Reshaping an antibody against ZapA

The target was the cell division protein ZapA from a Bacteroidota bacterium: MKDKLSIKVSIAGRIYPVTIERSEEENVRKAVKAINEKVSDYEKNFDIKDRQDLLAMASLNFASKSVELEHSSHKDERSILDRLEKADKLISAELGR

The starting binder was an antibody Fv: VH: QVQLVQSGAEVKKPGSSVKVSCKASGGFSVIDVVSWVRQAPGQGLEWMGWILLLLGKTNYAQKFQGRVIITADESSNTAYMELNSLKSEDTAVYYCAKEEHSNGGNYFPPIDMALDIWGQGTMVTVSS VL: DIVLTQTPLSLPVSLGDQASISCRSSQSVLESDDSDPLHWYLQKPGQSPKLLIYKVSNRASGVPDRFSGSGSGTDFTLKISRVEAEDLGVYFCSQVFVGLIVTFGAGTKLELK

In silico complex, binder last:
């Protein structure tokens, strides 16, 4: 029942202890890797030294992606719900309800 | 549907300078990277440099280092390319270009430099 | 200095032909899992360049599926399965290096026989 882990992750050269669910470990490690890769890409390609600027750019990158995905998910859910409502109306009319 | 609109053609004498403007009709994003590319008559494309608008950071091709200055004015949604100490070899069409953020999964700021938004070009002629 | 060599420099075709254009880099890009930042452009007479293919094989928006890109390492190819009149013009490859330094190939002119 007790599936907690204490791990240490390095983000932009700083180490953070975090406590996570065991089932989350792979995703958390992938997320940390993705952040550090973006920070490294920005530092290397734009010659940026300030960690706050690097993290702001990485944060904006991932936050923009998250917002885009959220909007797409809502559109798909609406389309599915519309189709189900249309099907329900057709079935109800056929059955005389 | 961003459109890049550039300033008009210019005729310059050797040793002078030119400053070409590039205005984004829908405005620039603060994280846009604007590139400048030139093409001499009958020749290929030559990258000159870029500016990252968020930080005002620039990078220039080695050939133009010391002669080119790329700037931007975010309040007017305009980027500029200034080329100094003009020579006859600088006769070319000058383009501004940027990457579209929605182009096949690019994220902010774009780092692929897949330039899919181009200005119409500005002819600069350097003659004595 | 990194050089992109395009071959051929001129490619005469008849409409309906297959066409193949090569872009060879003088230096391999050492990247992990990311696609090579190798792109293809078409420039028609009197127009600005237009992006056709980005990151080796991805078609830009509105580009017909008769255009395809392939390759890896230092050797890259653009193919047109059946040339149409609107495909005529000059094709450029580009590659992007550390510092977002962009290099273009010299171009390949696709023209009627």
């Amino acid at each position: 029942m007790k599936d907690k882990l204490s791990i240490k992750v390095s983000i932009a050269g700083r180490i953070y202890p975090v406590t996570i669910e065991r089932s989350e470990e792979e995703n958390v490690r992938k997320a940390v890797k993705a952040i550090n890769e973006k920070v490294s890409d920005y530092e290397k390609n734009f010659d940026i030294k300030d960690r706050q600027d690097l993290l702001a750019m990485a944060s904006l990158n991932f936050a923009s992606k998250s917002v885009e995905l959220e909007h797409s998910s809502h559109k798909d859910e609406r389309s599915i719900l519309d189709r189900l409502e249309k099907a329900d109306k057709l079935i109800s009319a056929e059955l005389g309800r | 549907q961003v459109q890049l609109v550039q300033s008009g053609a210019e005729v310059k004498k050797p040793g002078s300078s030119v400053k070409v403007s590039c205005k984004a009709s829908g405005g620039f994003s603060v994280i846009d990277v604007v590139s400048w590319v030139r093409q001499a008559p009958g020749q290929g494309l030559e990258w000159m440099g870029w500016i990252l608008l968020l930080l005002g950071k620039t990078n220039y091709a080695q050939k133009f280092q010391g002669r080119v200055i790329i700037t931007a004015d975010e309040s007017s949604n305009t980027a500029y390319m200034e080329l100094n100490s003009l020579k006859s070899e600088d006769t070319a069409v000058y383009y501004c270009a940027k990457e579209e953020h929605s182009n096949g999964g690019n994220y902010f700021p774009p780092i692929d430099m897949a330039l899919d938004i181009w200005g119409q070009g500005t002819m600069v002629t350097v003659s004595s | 200095d990194i050089v992109l060599t395009q071959t051929p420099l001129s490619l005469p075709v008849s409409l309906g032909d297959q066409a193949s254009i090569s872009c060879r880099s003088s230096q391999s890009v050492l990247e992990s899992d990311d696609s090579d930042p190798l792109h293809w452009y078409l420039q028609k007479p009197g127009q600005s360049p237009k992006l056709l293919i980005y990151k080796v094989s991805n078609r830009a928006s509105g580009v017909p599926d008769r255009f395809s890109g392939s390759g890896s390492g230092t050797d890259f190819t653009l193919k047109i399965s059946r040339v149409e009149a609107e495909d005529l013009g000059v094709y450029f490859c580009s590659q992007v290096f550390v510092g977002l330094i962009v290099t273009f190939g010299a171009g390949t002119k696709l023209e009627l026989k």

The site ran along helices from Lys38 to Glu68 and included loop residues Asp47 and Ile48. Initially, H:Val33, H:Trp50, H:Leu52 and several CDR3 residues gathered around the target's Phe46. The prefixes H: and L: mark the heavy and light chains, each numbered sequentially, and unprefixed residues belong to ZapA. All structures and effects came from a prediction model, so real binding may differ. Each step mutated the best design so far, the template.

We began with H:N106D/H:P110G/L:V98P/L:G99K. H:Asn106 had no stable partner, H:Pro110 grazed Phe46, L:Val98 grazed Lys44 and Asn45, and the L:Gly99 backbone hydrogen-bonded to Asn45. Predicted affinity stood above the starting design's, and this became the template. H:Asp106 formed a salt bridge with Lys65, and L:Lys99 another with Asp47, while H:Gly110 and L:Pro98 made no lasting contact. Complementary charges plausibly helped, though the four mutations shared the credit.

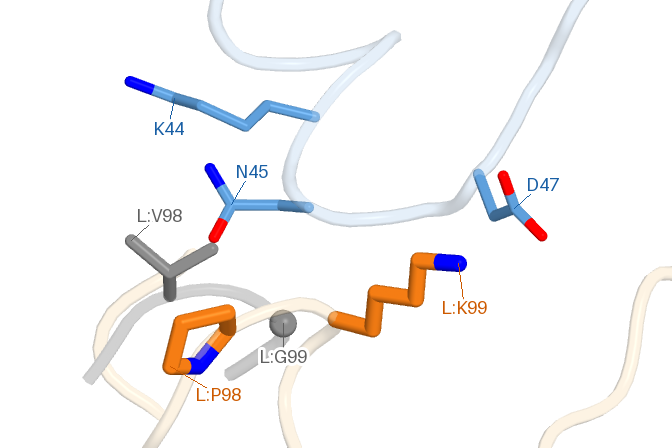
L:G99K and L:V98P are shown near Lys44, Asn45 and Asp47, with old side chains gray, new ones orange and target residues blue. Each close-up shows one of several predicted models, with close polar atoms joined by dashes; the text follows the consensus of the predictions, so the two can differ.

Next came H:H101R/H:Y107F in CDR-H3, where H:His101 was free of the target and H:Tyr107 brushed Lys38 and Asn61. Computed affinity held steady, and the template stayed. H:Arg101 found no partner. H:Phe107 lay against Leu60, Asn61 and Ser64, its backbone hydrogen-bonding to Asn61, but these added contacts brought no evident benefit.

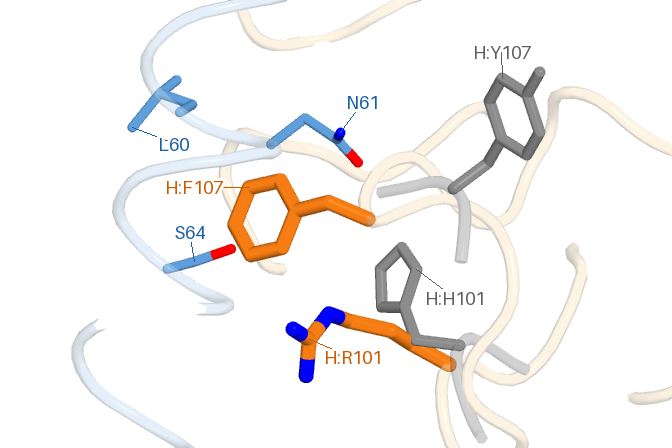
H:Y107F and H:H101R are shown with Leu60, Asn61 and Ser64, the old binder overlaid on the new pose.

Step 3 took H:Y107F alone, removing the hydroxyl from that lightly engaged tyrosine. The modelled interface was about as good as the template's, and the mutation was set aside. The phenylalanine repeated its contacts from the previous step, suggesting that the hydroxyl was dispensable and that the arginine had contributed little.

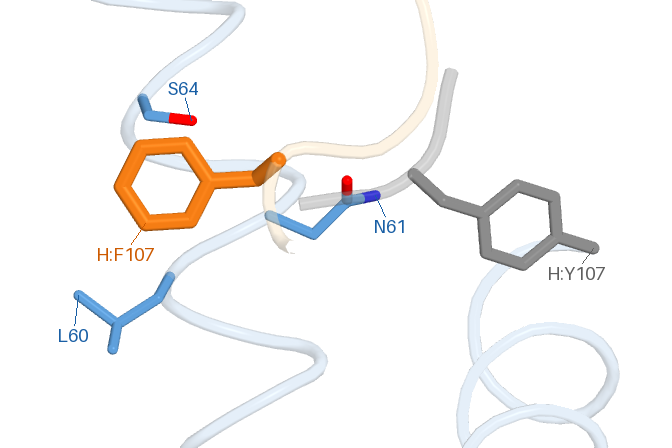
H:Y107F is shown with Leu60, Asn61 and Ser64, the old binder overlaid on the new pose.

In H:L54I/H:F108Y, the CDR-H2 leucine had rested on Leu60, while the phenylalanine had met Ser64 and made backbone hydrogen bonds to Tyr42 and Asn61. Expected affinity stood level with the template's, so neither was kept. H:Ile54 only skimmed Met57 and Leu60, and H:Tyr108 leaned on Asn61 without those bonds. The thinner contacts did not explain the tie.

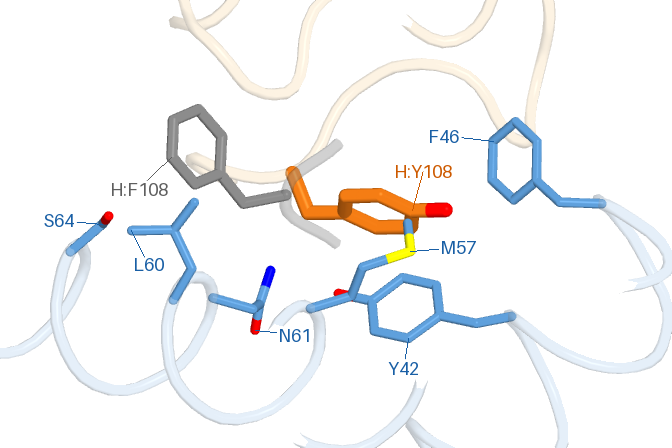
H:F108Y is shown among Tyr42, Phe46, Met57, Leu60, Asn61 and Ser64.

Step 5 was H:I31F/H:L52I/H:I111V/L:K99P. H:Ile31 in CDR-H1 had just reached Leu60, H:Leu52 had covered Phe46 and Met57, H:Ile111 had met Asn45 and Phe46, and L:Lys99 had paired with Asp47. Predicted affinity hardly moved, leaving the template in place. H:Phe31 settled against Leu60 and Ser64, but H:Ile52 lost Met57, H:Val111 lost Phe46, and L:Pro99 touched Asp47 without a salt bridge. Gains and losses may have cancelled.

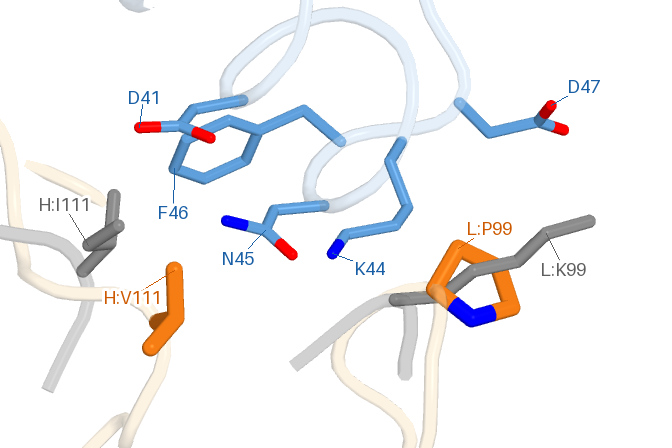
L:K99P and H:I111V are shown near Asp41, Lys44, Asn45, Phe46 and Asp47.

H:L52I then came alone, changing the leucine over Phe46 and Met57. The computed interface was worse than the template's, and leucine stayed. Isoleucine reached both residues, and H:Leu54 and H:Leu55 even gained Met57, so lost contacts were not the explanation. Branching nearer the backbone perhaps fitted less comfortably, a cost that other mutations could have masked in step 5.

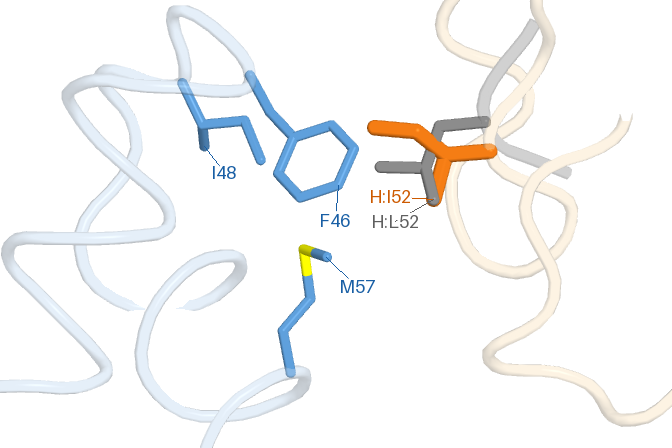
H:L52I is shown beside Phe46, Ile48 and Met57.

Step 7 combined H:L55F/H:Y107V/H:P109E/L:L100I. H:Leu55 had lain against Ile48 and Asp53, H:Tyr107 had brushed Lys38 and Asn61, H:Pro109 had nestled among Tyr42, Phe46 and Met57, and L:Leu100 had met Asn45 and Phe46. Predicted affinity fell below the template's, and the set was dropped. H:Phe55 added Met57, while H:Val107 and L:Ile100 made backbone hydrogen bonds to Asn61 and Asn45, respectively. H:Glu109, however, lost all the proline's contacts. A charge facing that hydrophobic patch was a plausible culprit, though it was not tested alone.

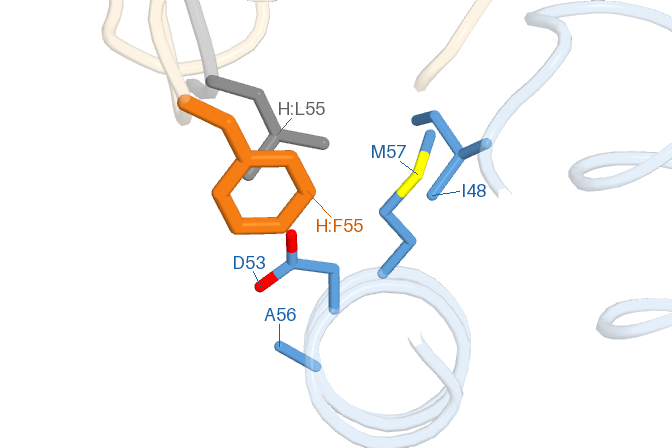
H:L55F is shown beside Ile48, Asp53, Ala56 and Met57.

We then took H:I31F by itself, replacing the isoleucine that only just reached Leu60. Modelled affinity went up, and this became the template. The larger ring sat against Leu60, probably burying more of its hydrophobic surface. Elsewhere, H:Leu55 gained Met57, H:Asp106 gained Lys38 and H:Tyr107 gained Lys65, so some benefit may have come from the other loops resettling.

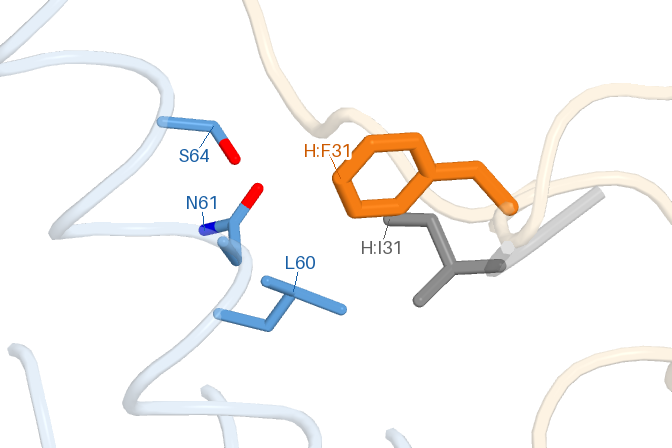
H:I31F is shown beside Leu60, Asn61 and Ser64.

Step 9 was H:F31L/H:P109I/H:G110A/L:L100P. In the new template, H:Phe31 lay on Leu60, H:Pro109 only grazed Phe46, H:Gly110 grazed Asn45, and L:Leu100 covered Asn45 and Phe46. The predicted interface was far worse, and the template stayed. H:Leu31 kept Leu60, H:Ile109 engaged Tyr42, Phe46 and Met57, and H:Ala110 brushed Phe46. But L:Pro100 lost Phe46, the pose shifted, and H:Asp106 lost its salt bridge, now to Lys38. Moving prolines and replacing glycine may have distorted the CDR3 loops.

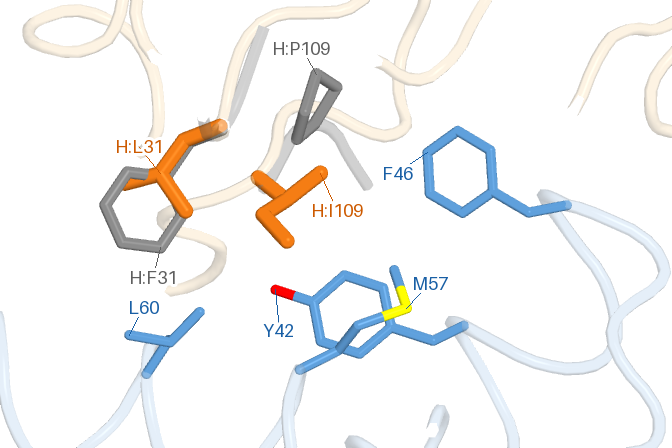
H:P109I and H:F31L are shown with Tyr42, Phe46, Met57 and Leu60, the old binder overlaid on the new pose.

H:F31I/H:D106N/L:P98V/L:K99G restored four starting residues. H:Phe31 had covered Leu60, H:Asp106 had paired with Lys38 and hydrogen-bonded to Tyr42, L:Pro98 had been free, and L:Lys99 had paired with Asp47. Expected affinity stood far below the template's, and the reversions were discarded. H:Ile31 still met Leu60, but H:Asn106 only skimmed the helix and L:Gly99 returned to Asn45. Losing both salt bridges and the ring probably outweighed a new bridge from L:Glu31 to Lys44.

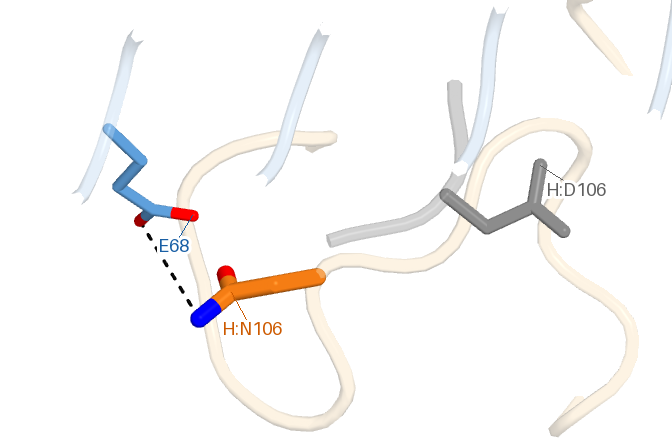
H:D106N is shown with Glu68, the old binder overlaid on the new pose.

Step 11 rewrote CDR-H3 with H:G105Y/H:D106L/H:Y107S/H:G110S. Both glycines had touched the target lightly, and H:Asp106 had held Lys38 and Tyr42. H:Tyr107 had lain along Ser64 and Lys65, hydrogen-bonding to Asn61 and Glu68. Computed affinity dropped sharply, and the template stayed. H:Tyr105 merely grazed Asn61 and Lys65, and the other three new residues made no lasting contact. Without its charge and its ring at 107, the loop apparently lost much of its grip.

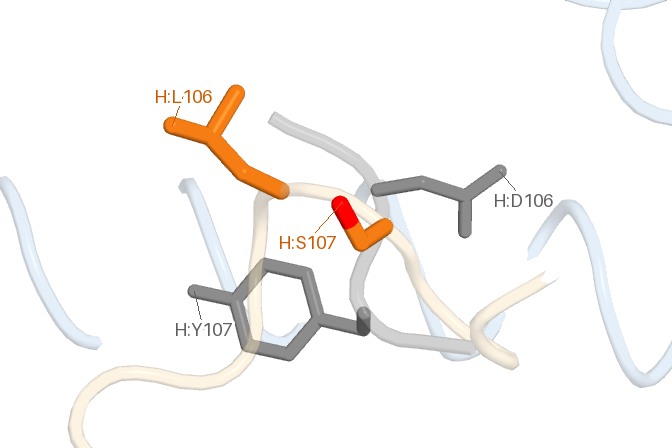
H:Y107S and H:D106L are shown with the old binder overlaid on the new pose and no target residue close enough to draw.

Next was H:V33P/H:L55I/H:G104M/L:L100G. H:Val33 and L:Leu100 had both touched Phe46, H:Leu55 had spanned Ile48, Asp53 and Met57, and H:Gly104 had brushed Lys65. The modelled interface was much worse than the template's, and nothing was kept. H:Pro33 retained Phe46, but H:Ile55 lost Met57, H:Met104 found no partner, and L:Gly100 kept only a backbone hydrogen bond to Asn45. H:Asp106 also stopped resting against Lys38 and Tyr42. Thinner hydrophobic cover probably contributed.

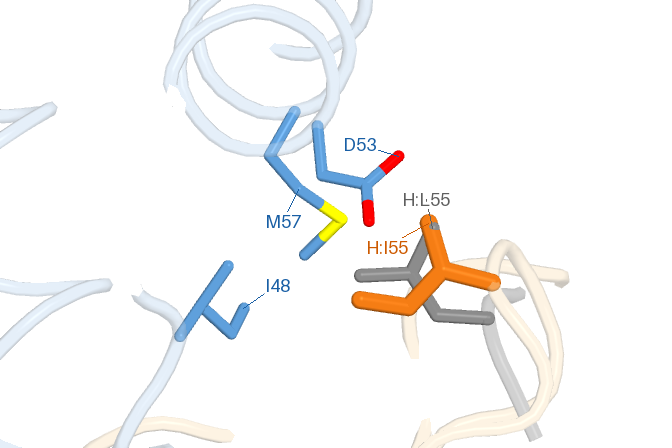
H:L55I is shown beside Ile48, Asp53 and Met57.

H:W50L replaced the CDR-H2 tryptophan that rested on Phe46. Predicted affinity stood level with the template's, and tryptophan stayed. The smaller leucine had no regular partner, but H:Lys57 gained Ile48 and a hydrogen bond to the Phe46 backbone. Either this compensated, or the large ring had contributed little.

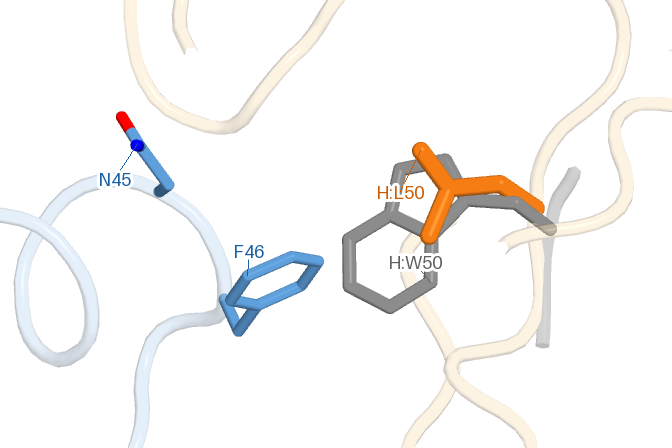
H:W50L is shown near Asn45 and Phe46.

In H:L55Y/H:I111L, the leucine had spanned Ile48, Asp53 and Met57, and the isoleucine had only grazed Asn45. Expected affinity went down, and the pair was dropped. H:Tyr55 hydrogen-bonded to Asp53 but gave up Met57, while H:Leu111 reached Asp41, Tyr42 and Phe46. The pose shifted, separating H:Leu52 from Met57 and H:Leu54 from Leu60. The new contacts seemed to come at the expense of existing packing.

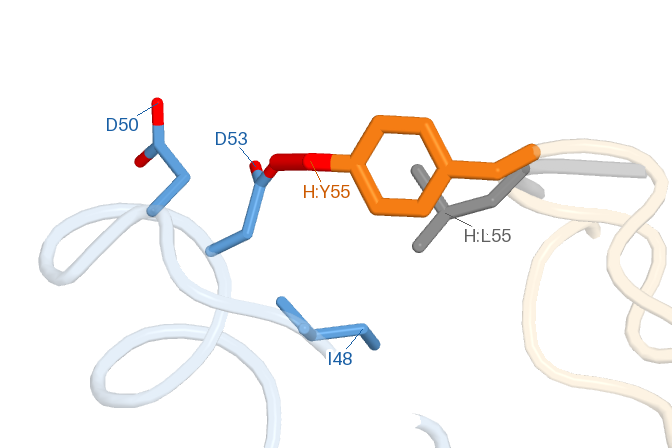
H:L55Y is shown with Ile48, Asp50 and Asp53, the old binder overlaid on the new pose.

Step 15 paired H:Y107F/H:I111P. The tyrosine had lain along Ser64 and Lys65 with hydrogen bonds to Asn61 and Glu68, and the isoleucine had grazed Asn45. The computed interface was better than the template's, and both were carried forward. H:Phe107 lost only the Glu68 bond, while H:Pro111 settled against Asn45. Proline may have steadied the loop. H:Y107F alone had been neutral, but on an earlier template, so the credit could not be assigned.

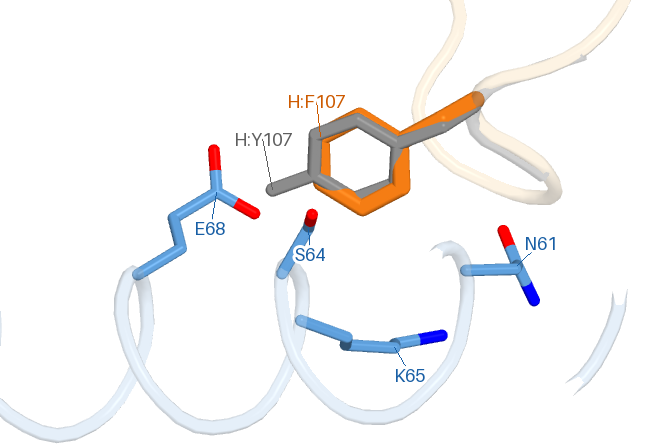
H:Y107F is shown beside Asn61, Ser64, Lys65 and Glu68.

L:D36T/L:V102T changed residues in CDR-L1 and CDR-L3 that had no stable contact with ZapA. Predicted affinity stood level with the template's, and neither was kept. The threonines found no partners either, presumably because both positions lay outside the interface.

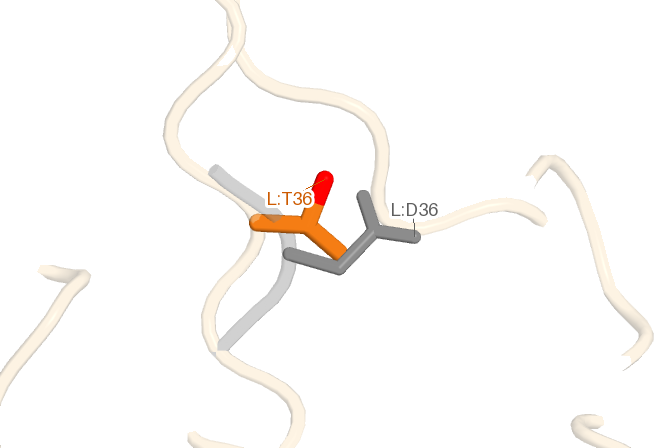
L:D36T is shown with no target residue close enough to draw.

The best design was therefore that of step 15, carrying H:I31F/H:N106D/H:Y107F/H:P110G/H:I111P/L:V98P/L:G99K. Its modelled interface was confident, and its predicted affinity stood far above the starting design's.

Its sequence was: VH: QVQLVQSGAEVKKPGSSVKVSCKASGGFSVFDVVSWVRQAPGQGLEWMGWILLLLGKTNYAQKFQGRVIITADESSNTAYMELNSLKSEDTAVYYCAKEEHSNGGDFFPGPDMALDIWGQGTMVTVSS VL: DIVLTQTPLSLPVSLGDQASISCRSSQSVLESDDSDPLHWYLQKPGQSPKLLIYKVSNRASGVPDRFSGSGSGTDFTLKISRVEAEDLGVYFCSQVFPKLIVTFGAGTKLELK

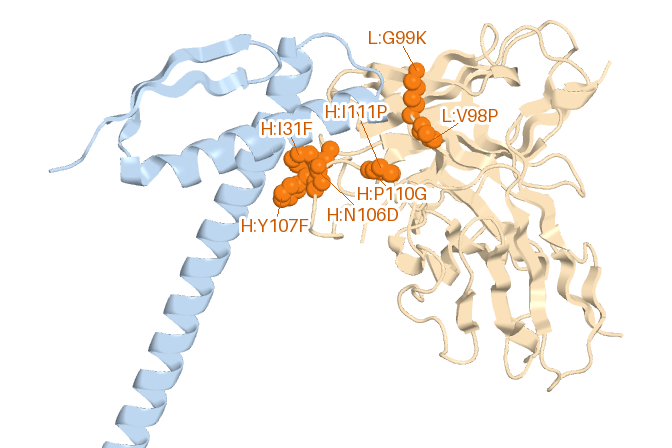
The final complex is shown with the target pale blue, the binder pale orange and the mutated side chains as orange spheres.

So what did ZapA want? The predictions favored hydrophobic cover over Phe46, Ile48, Met57 and Leu60. Phenylalanine at H:31, facing Leu60, was the one gain isolated to a single mutation. Leucine suited H:52, H:55 and L:100, while H:Phe108 covered Tyr42 and Met57, and H:50 tolerated something smaller than tryptophan.

Around that patch, the favored designs placed a negative charge at H:106 near Lys38 or Lys65, and a positive one at L:99 near Asp47. They had an aromatic ring at H:107 along Ser64 and Lys65, with no evident need for a hydroxyl, and proline, glycine and proline at H:109 through H:111.

The predictions argued against isoleucine at H:52. Less directly, since these came in combinations, they disfavored removing the charge at H:106, replacing H:Pro109 or L:Leu100, and putting aromatic or beta-branched residues at H:55. Added contacts were no guarantee of better predicted binding, particularly when the pose shifted and existing ones were lost.